User: The target is an ABM domain-containing protein from Sphingomonadales.

Target sequence: MISTIVRFKLAPGETHEEALEEIKKTIPIYQAAAPALIRKAIHLDAEAGVGRSIYLWADRASAEAFFARASEMIKAKTGHAPDVEYLDCDIVVDNQSGDVIFN

Starting antibody Fv, numbered sequentially along each chain: VH: EVQLVESGGGLVKPGGSLRLSCAASGFSISTTAMNWVRQAPGKGLEWVSYIYLNGRTIYYADTVKGRFTISRDNAKNSLYLQMNSLRAEDTAVYYCARLTITSAVWGQGTTVTVSS VL: DIVMTQSPDSLAVSLGERATINCKSSQSYDGNPLGLMLLTWFQQKPGQPPKLLIYWADTRASGVPDRFSGSGSGTDFTLTISSLQAEDVAVYYCQNLYGDSMTFGQGTKLEIK

Predicted structure:
């Protein structure tokens, strides 16, 4: 398993509500990325004009393939590539399933 | 070795009912959304229904809404389609499918014929 | 729902020549920076289930020959076969994965001229 932390810019002057409506359009992509994508949390800071997403992936190859292509698409659309940080998961504690995963 | 196998197709009169099953092997359906897609003789692919991995987010094509019910049994690793009030235009090969942004797994299909 | 419209409905191309199949969506994917990830192409030969050909609008699935390519943006997408081979005779479908439906184009039948 691997985590990614993704930092991205909002459109200039975009409100929280406007950013949220645009981000909702991406939900079907992340739903269809299962089972490779396990979880995603999306955070918006409209005052700072930025967003952050925290992902949990089943494997590094899936995450790398996704962001290699997604960064190109986002840069072409917005002018800015997202900042993607890859973090190997040594231990995952999942209280919803009751599982503990050692890597 | 990832495989989907449909069953339960057959001949049925208009207004009748039929239940399709799809057995998955080589992966757990509990981790992914599942679909039914049909193809009438000599026609194109028509998406029928979608069920998300939580079993509660469900969508239907307008042509089947109110007549068909998709369900899943994660313990049996199986997908189902209950078809009620069948019409001649429901005649098709019905495919079970796992469709993701990077991959697709299709069964071989099961034939449903609605004829008086 | 998003309607996917393919053109032409059928196409005859000589061996070794270029075949071009178009797909048009009723709504633009440009409102979504990752919208291209929702466009998929399938190949279906007689008596077989569909086979994944192109995902993410332009990325070949494993085992798909280099002569197949996908492109497009907004509402307009294209599947290209650069040098037609006999085994490429099939019906080709574009598919949308966006929203609360997973609609297919009506299909394009490709034949040898």
């Amino acid at each position: 398993m691997i985590s990614t932390i993704v930092r991205f810019k909002l459109a200039p002057g975009e409100t929280h509500e406007e950013a949220l409506e645009e981000i909702k359009k991406t939900i079907p992509i992340y739903q269809a990325a299962a089972p490779a994508l396990i979880r995603k949390a999306i955070h918006l800071d409209a005052e700072a004009g930025v967003g952050r997403s925290i992902y949990l992936w089943a494997d590094r190859a899936s995450a790398e393939a996704f962001f290699a292509r997604a960064s190109e698409m986002i840069k072409a659309k917005t002018g800015h590539a997202p900042d993607v940080e890859y973090l190997d998961c040594d231990i995952v504690v999942d209280n919803q399933s009751g599982d503990v995963i050692f890597n | 070795e990832v495989q989907l196998v449909e069953s339960g197709g057959g001949l049925v009169k208009p207004g009748g009912s039929l239940r399709l099953s799809c057995a998955a092997s080589g992966f757990s359906i509990s981790t992914t959304a599942m679909n039914w897609v049909r193809q009438a003789p000599g026609k194109g692919l028509e998406w029928v229904s979608y069920i998300y991995l939580n079993g509660r987010t469900i969508y239907y094509a307008d042509t089947v809404k109110g007549r068909f019910t998709i369900s899943r049994d994660n313990a049996k690793n199986s997908l189902y389609l209950q078809m009620n009030s069948l019409r001649a235009e429901d005649t098709a090969v019905y495919y079970c499918a796992r469709l993701t942004i990077t991959s697709a797994v299709w069964g071989q299909g099961t034939t449903v014929t609605v004829s008086s | 729902d998003i309607v996917m419209t393919q053109s032409p409905d059928s196409l005859a191309v000589s061996l070794g020549e270029r075949a071009t199949i178009n797909c048009k969506s009723s709504q633009s994917y440009d409102g979504n920076p990752l919208g291209l990830m929702l466009l998929t192409w399938f190949q279906q030969k007689p008596g077989q289930p569909p086979k994944l050909l192109i995902y993410w609008a332009d990325t070949r699935a494993s085992g798909v020959p280099d002569r197949f390519s996908g492109s497009g943006s907004g509402t307009d997408f294209t599947l290209t076969i650069s040098s037609l081979q006999a085994e490429d005779v099939a019906v080709y479908y574009c598919q949308n994965l966006y929203g609360d439906s997973m609609t297919f184009g009506q299909g394009t039948k490709l034949e040898i001229k």

Expert: All structures and binding effects here are computed predictions, not measurements.

User: Light-chain Y98 rests against target K25. If we make Y98->L, do we lose affinity?

Expert: Yes, predicted affinity falls sharply. The mutant has no reliable modelled placement, so contacts cannot explain the loss.

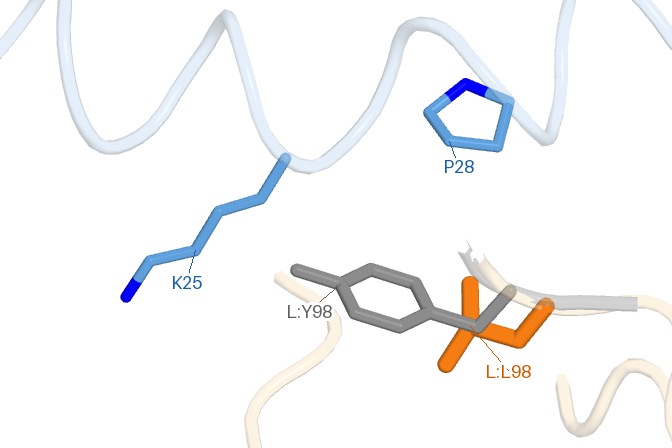
Light-chain Y98->L near target K25 and P28, with the old side chain gray, the new one orange and target residues blue. Dashes in these pictures mark polar contacts in a single prediction; some don't hold up in repeat predictions, and the text doesn't count them.

User: Heavy-chain Y50 grazes target Q31. Is Y50->R bad news for binding?

Expert: Yes, it is predicted to be very bad news. No clear binding geometry emerges, but the tyrosine may support neighbouring loops in a way that charged arginine cannot.

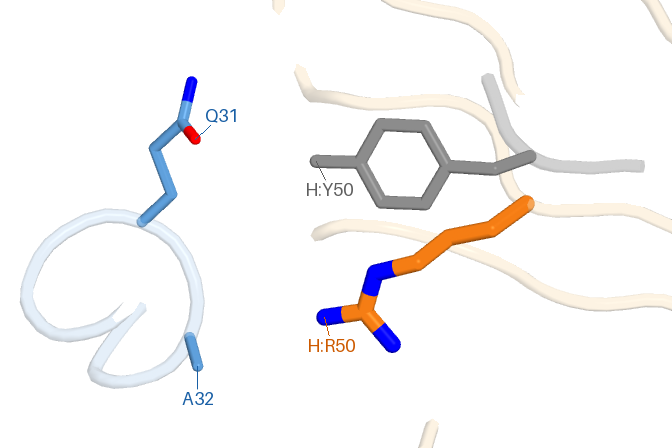
Heavy-chain Y50->R near target Q31 and A32.

User: Heavy-chain T100 brushes target A32 and A34, light-chain G31 skims target E22, K25 and K77, and light-chain L34 lies against target A70, M73 and I74. Is binding impaired by heavy-chain T100->F with light-chain G31->W/L34->V?

Expert: Yes, predicted binding is severely impaired, and the new contacts are uncertain. The added rings may crowd the interface, or valine may fall short of the target helix.

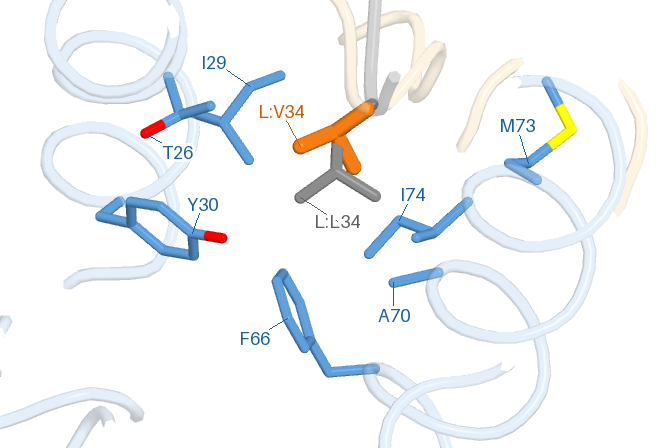
Light-chain L34->V with target residues including A70, M73 and I74.

User: Heavy-chain T31 lightly touches target A34 and P35, heavy-chain T100 brushes target A32 and A34, and light-chain W56 covers target A65, F66 and R69. Is heavy-chain T31->M/T100->L with light-chain W56->Q predicted to be the better binder?

Expert: No, it is predicted worse, with no dependable docking arrangement. Losing the broad tryptophan ring is a plausible cause, though the substitutions cannot be separated.

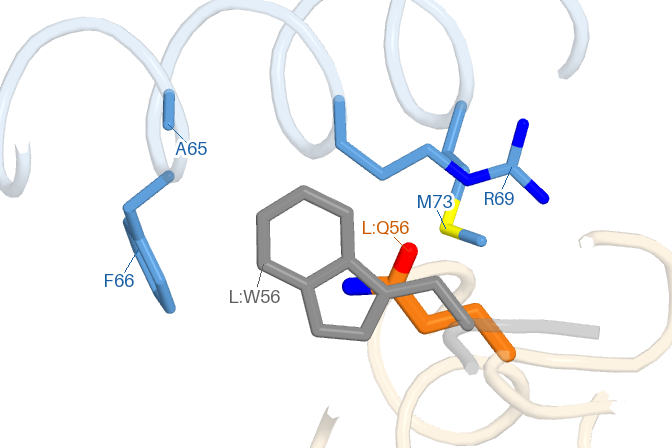
Light-chain W56->Q with target A65, F66, R69 and M73.

User: Heavy-chain L53 just reaches target A34. Does L53->W leave binding unchanged?

Expert: No, predicted binding goes down steeply. The mutant cannot be placed with confidence; perhaps tryptophan is too large here.

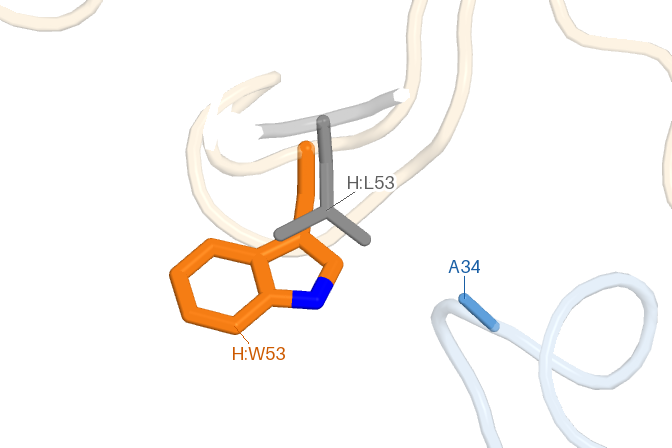
Heavy-chain L53->W near target A34.

User: Light-chain N32 contacts target K25 and T26, hydrogen-bonding to the K25 backbone. Light-chain D58 forms a salt bridge with target R69, and light-chain Y98 meets target K25. Suppose N32->Y/D58->Y/Y98->E were introduced. What would happen?

Expert: Probably little change in predicted binding, so the starting sequence remains the working design. Light-chain Y32 meets target K25 and I29, light-chain Y58 leans on target R69, and light-chain E98 contacts target P28. New packing may offset the lost polar bonds.

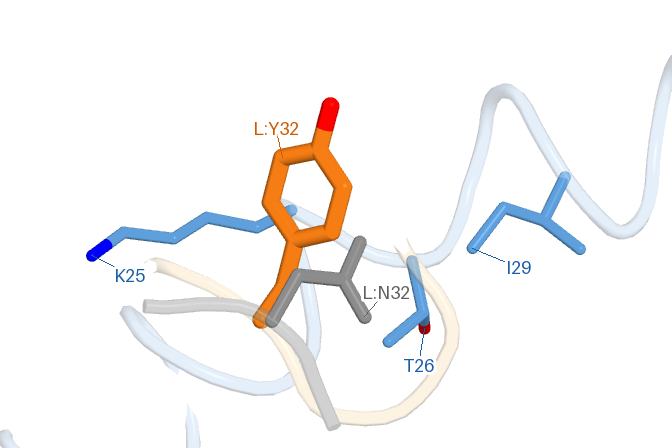
Light-chain N32->Y with target K25, T26 and I29.

User: Light-chain M37 nestles among target I29, F66, R69, A70 and M73. If we make M37->Y, do we lose affinity?

Expert: Yes, computed affinity falls. The new geometry is unresolved, but this largely nonpolar pocket may be a poor place to bury a hydroxyl.

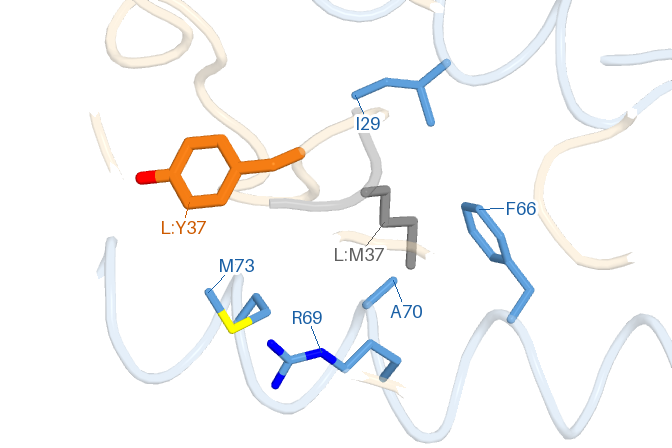
Light-chain M37->Y with target I29, F66, R69, A70 and M73.

User: Light-chain G35 has no consistent target contact. Is G35->L bad news for binding?

Expert: No, it is predicted to be very good news, and this mutant becomes the working design. The leucine lies against target K25. Light-chain P33 gains target M73 as light-chain L34 loses it, light-chain L38 gains target P28, and light-chain N32 shifts its hydrogen bond from the backbone of target K25 to that of E22. Replacing flexible glycine may both add packing and settle the loop.

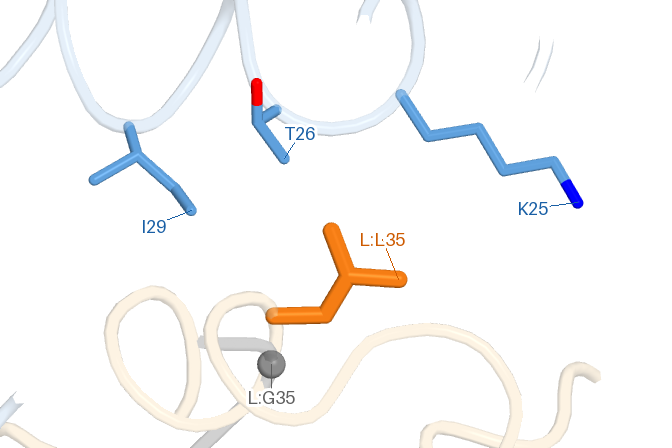
Light-chain G35->L with target K25, T26 and I29.

User: Heavy-chain T102 has no lasting target contact, light-chain G31 grazes target E22, and light-chain M37 occupies its pocket. Is binding impaired by heavy-chain T102->D with light-chain G31->S/M37->F?

Expert: Not at all; predicted binding is enhanced, and all three join the working design. Light-chain F37 keeps target I29, F66, R69, A70 and M73, light-chain S31 skims target E22 and K25, and heavy-chain D102 finds no steady partner. Heavy-chain I101 loses target I29, and light-chain N32 loses its bond to target E22. A ring without tyrosine's hydroxyl may suit the pocket, though its contribution is not isolated.

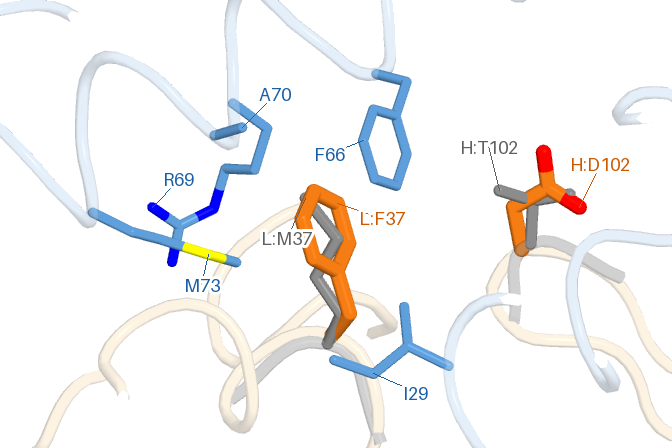
Light-chain M37->F and heavy-chain T102->D with target I29, F66, R69, A70 and M73.

User: Heavy-chain T100 brushes target A32 and A34, light-chain S31 skims target E22 and K25, and light-chain L38 presses on target P28 and I29. Is heavy-chain T100->S with light-chain S31->N/L38->R predicted to bind better?

Expert: No, it is predicted far worse than the working design. Light-chain R38 keeps only target I29, heavy-chain S100 grazes only target A32, and light-chain N31 has no stable contact. Putting a charge against a nonpolar patch may contribute.

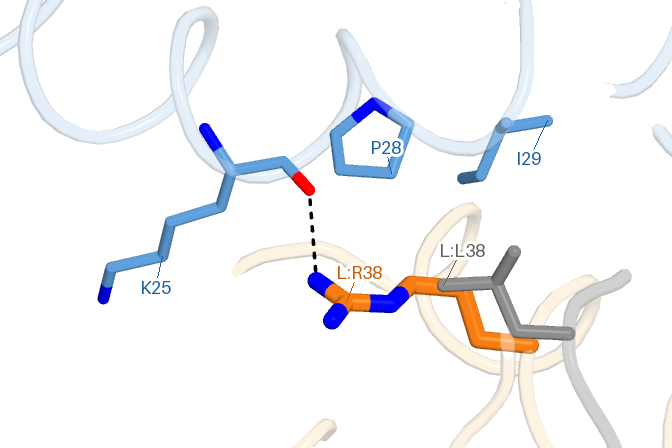
Light-chain L38->R with target K25, P28 and I29.

User: Heavy-chain Y52 lies against target Q31. Does Y52->T leave binding unchanged?

Expert: No, modelled binding goes down sharply. That contact disappears, and light-chain W56 loses target F66. Threonine is probably too short to replace the ring.

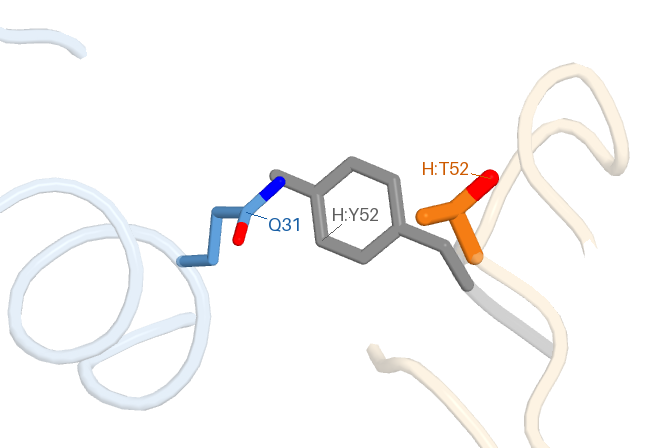
Heavy-chain Y52->T near target Q31.

User: In the light chain, S31 skims target E22 and K25, L38 contacts target P28 and I29, and A57 grazes target R69. Suppose S31->E/L38->W/A57->Y were introduced. What would happen to binding?

Expert: It would be expected to weaken greatly. Light-chain W38 adds target A32, light-chain Y57 reaches target M73, and light-chain E31 brushes target E22. Light-chain D58 no longer sits near the like-charged target E72, but light-chain W56 loses a backbone hydrogen bond to target R69. Crowding, or repulsion between the glutamates, may outweigh the added packing.

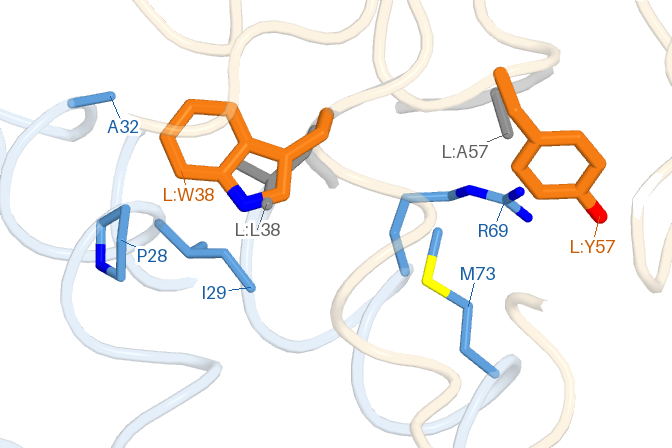
Light-chain L38->W/A57->Y with target P28, I29, A32, R69 and M73.

User: Heavy-chain Y52 meets target Q31, light-chain F37 fills the pocket, and light-chain Y98 now rests on target P28. If we make heavy-chain Y52->F with light-chain F37->S/Y98->W, do we lose affinity?

Expert: Yes, predicted affinity falls steeply. Heavy-chain F52 keeps target Q31, but light-chain S37 only grazes target I29, and light-chain W98 only brushes target K25 and P28. Light-chain W56 trades target A65 and its R69 hydrogen bond for A70 and M73. Vacating the pocket probably contributes.

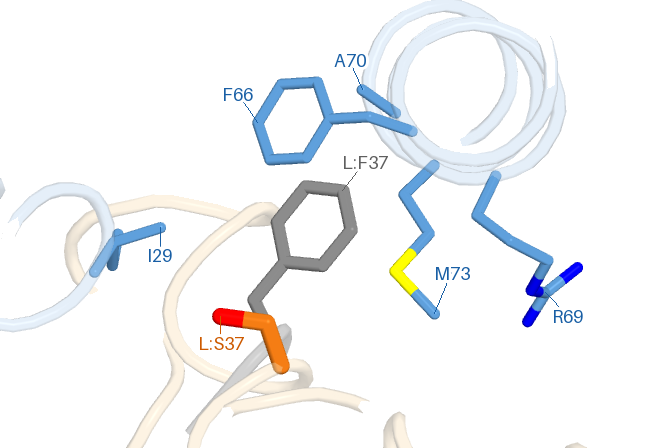
Light-chain F37->S with target I29, F66, R69, A70 and M73.

User: Starting from those same contacts, is heavy-chain Y52->R with light-chain F37->W/Y98->A bad news for binding?

Expert: Yes, very bad news in the predictions. Heavy-chain R52 retains target Q31 and light-chain L35 regains target K25, but light-chain W37 misses target I29 and light-chain A98 hardly reaches target P28. Light-chain W56 loses target A65, F66 and the R69 hydrogen bond, suggesting that an oversized ring in the pocket displaces it.

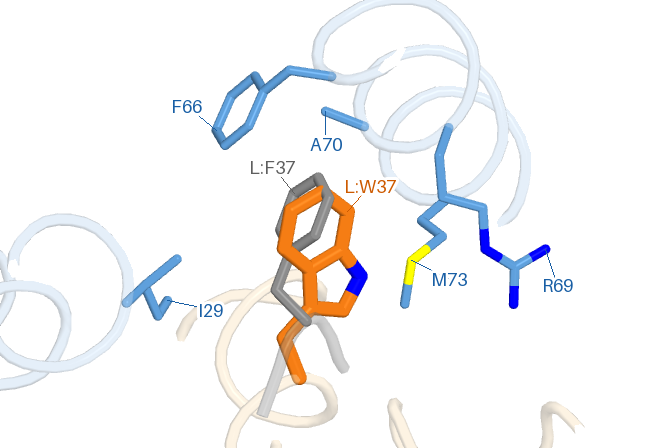
Light-chain F37->W with target I29, F66, R69, A70 and M73.

User: In the light chain, F37 fills the pocket, L38 contacts target P28 and I29, and W56 covers target A65, F66 and R69. Is binding impaired by F37->E/L38->I/W56->F?

Expert: Yes, computed binding is severely impaired, with no trustworthy geometry. Burying glutamate among nonpolar residues is a likely cost, though the other substitutions may also matter.

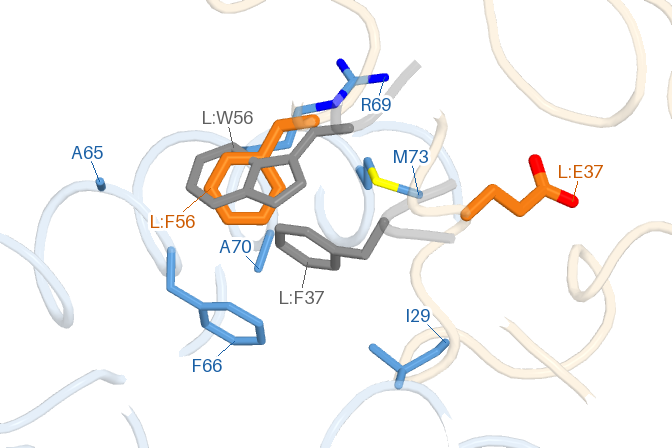
Light-chain F37->E/W56->F with target I29, A65, F66, R69, A70 and M73.

User: In the light chain, D30 makes a backbone hydrogen bond to target K77, S31 skims target E22 and K25, and Y98 rests on target P28. Is D30->G/S31->V/Y98->R predicted to be the better binder?

Expert: No, it is predicted worse. Glycine keeps the bond, valine grazes target E22, and arginine still meets target P28. Light-chain W56 loses its hydrogen bond to target R69, but otherwise the contacts explain little.

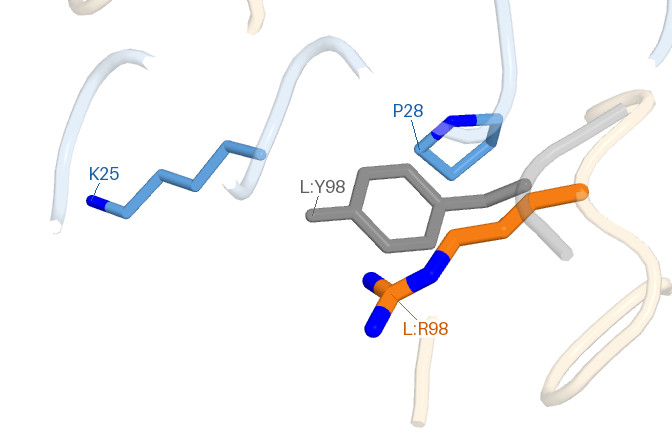
Light-chain Y98->R near target K25 and P28.

User: Heavy-chain Y52 lies against target Q31. Does Y52->F alone leave binding unchanged?

Expert: No, predicted binding goes down, although the ring still meets target Q31 and light-chain D30 gains a salt bridge to target K77. The loss is milder than with threonine, suggesting that both ring and hydroxyl help, but the contacts do not reveal the hydroxyl's role.

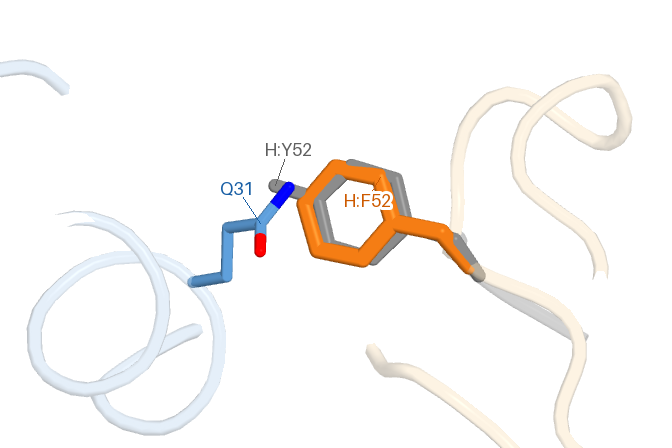
Heavy-chain Y52->F near target Q31.

User: Which design comes out best overall?

Expert: The working design with heavy-chain T102->D and light-chain G31->S/G35->L/M37->F. It is predicted to bind far better than the start, with moderate confidence in its interface.

Final sequence: VH: EVQLVESGGGLVKPGGSLRLSCAASGFSISTTAMNWVRQAPGKGLEWVSYIYLNGRTIYYADTVKGRFTISRDNAKNSLYLQMNSLRAEDTAVYYCARLTIDSAVWGQGTTVTVSS VL: DIVMTQSPDSLAVSLGERATINCKSSQSYDSNPLLLFLLTWFQQKPGQPPKLLIYWADTRASGVPDRFSGSGSGTDFTLTISSLQAEDVAVYYCQNLYGDSMTFGQGTKLEIK

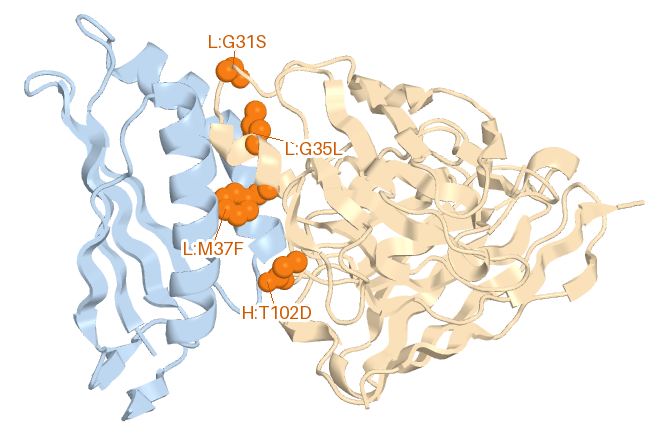
The final complex, with the target pale blue, the binder pale orange and side chains that differ from the start as orange spheres.

User: What does this target want from a binder?

Expert: The predictions favor nonpolar packing against its helices, largely from the first light-chain binding loop. Light-chain F37 sits among target I29, F66, R69, A70 and M73, light-chain P33, L34 and L36 cover the stretch from target A70 to K77, and light-chain L38 meets target P28 and I29. Leucine at light-chain 35 gives the clearest gain, possibly through loop shape, since its own contact does not persist in the final design.

Around this core, they favor keeping aromatics: light-chain W56 on target A65, F66 and R69, light-chain Y98 on target P28, and heavy-chain Y52 on target Q31. Heavy-chain I101 adds packing and a backbone hydrogen bond at target A32, while light-chain D30 and D58 make polar links to target K77 and R69, respectively.

They disfavor tyrosine at light-chain 37, leucine at light-chain 98, arginine at heavy-chain 50, threonine or phenylalanine at heavy-chain 52, and tryptophan at heavy-chain 53. Less certainly, because the evidence comes from combined substitutions, they disfavor small, charged or oversized residues at light-chain 37 and charged or very bulky ones at light-chain 38.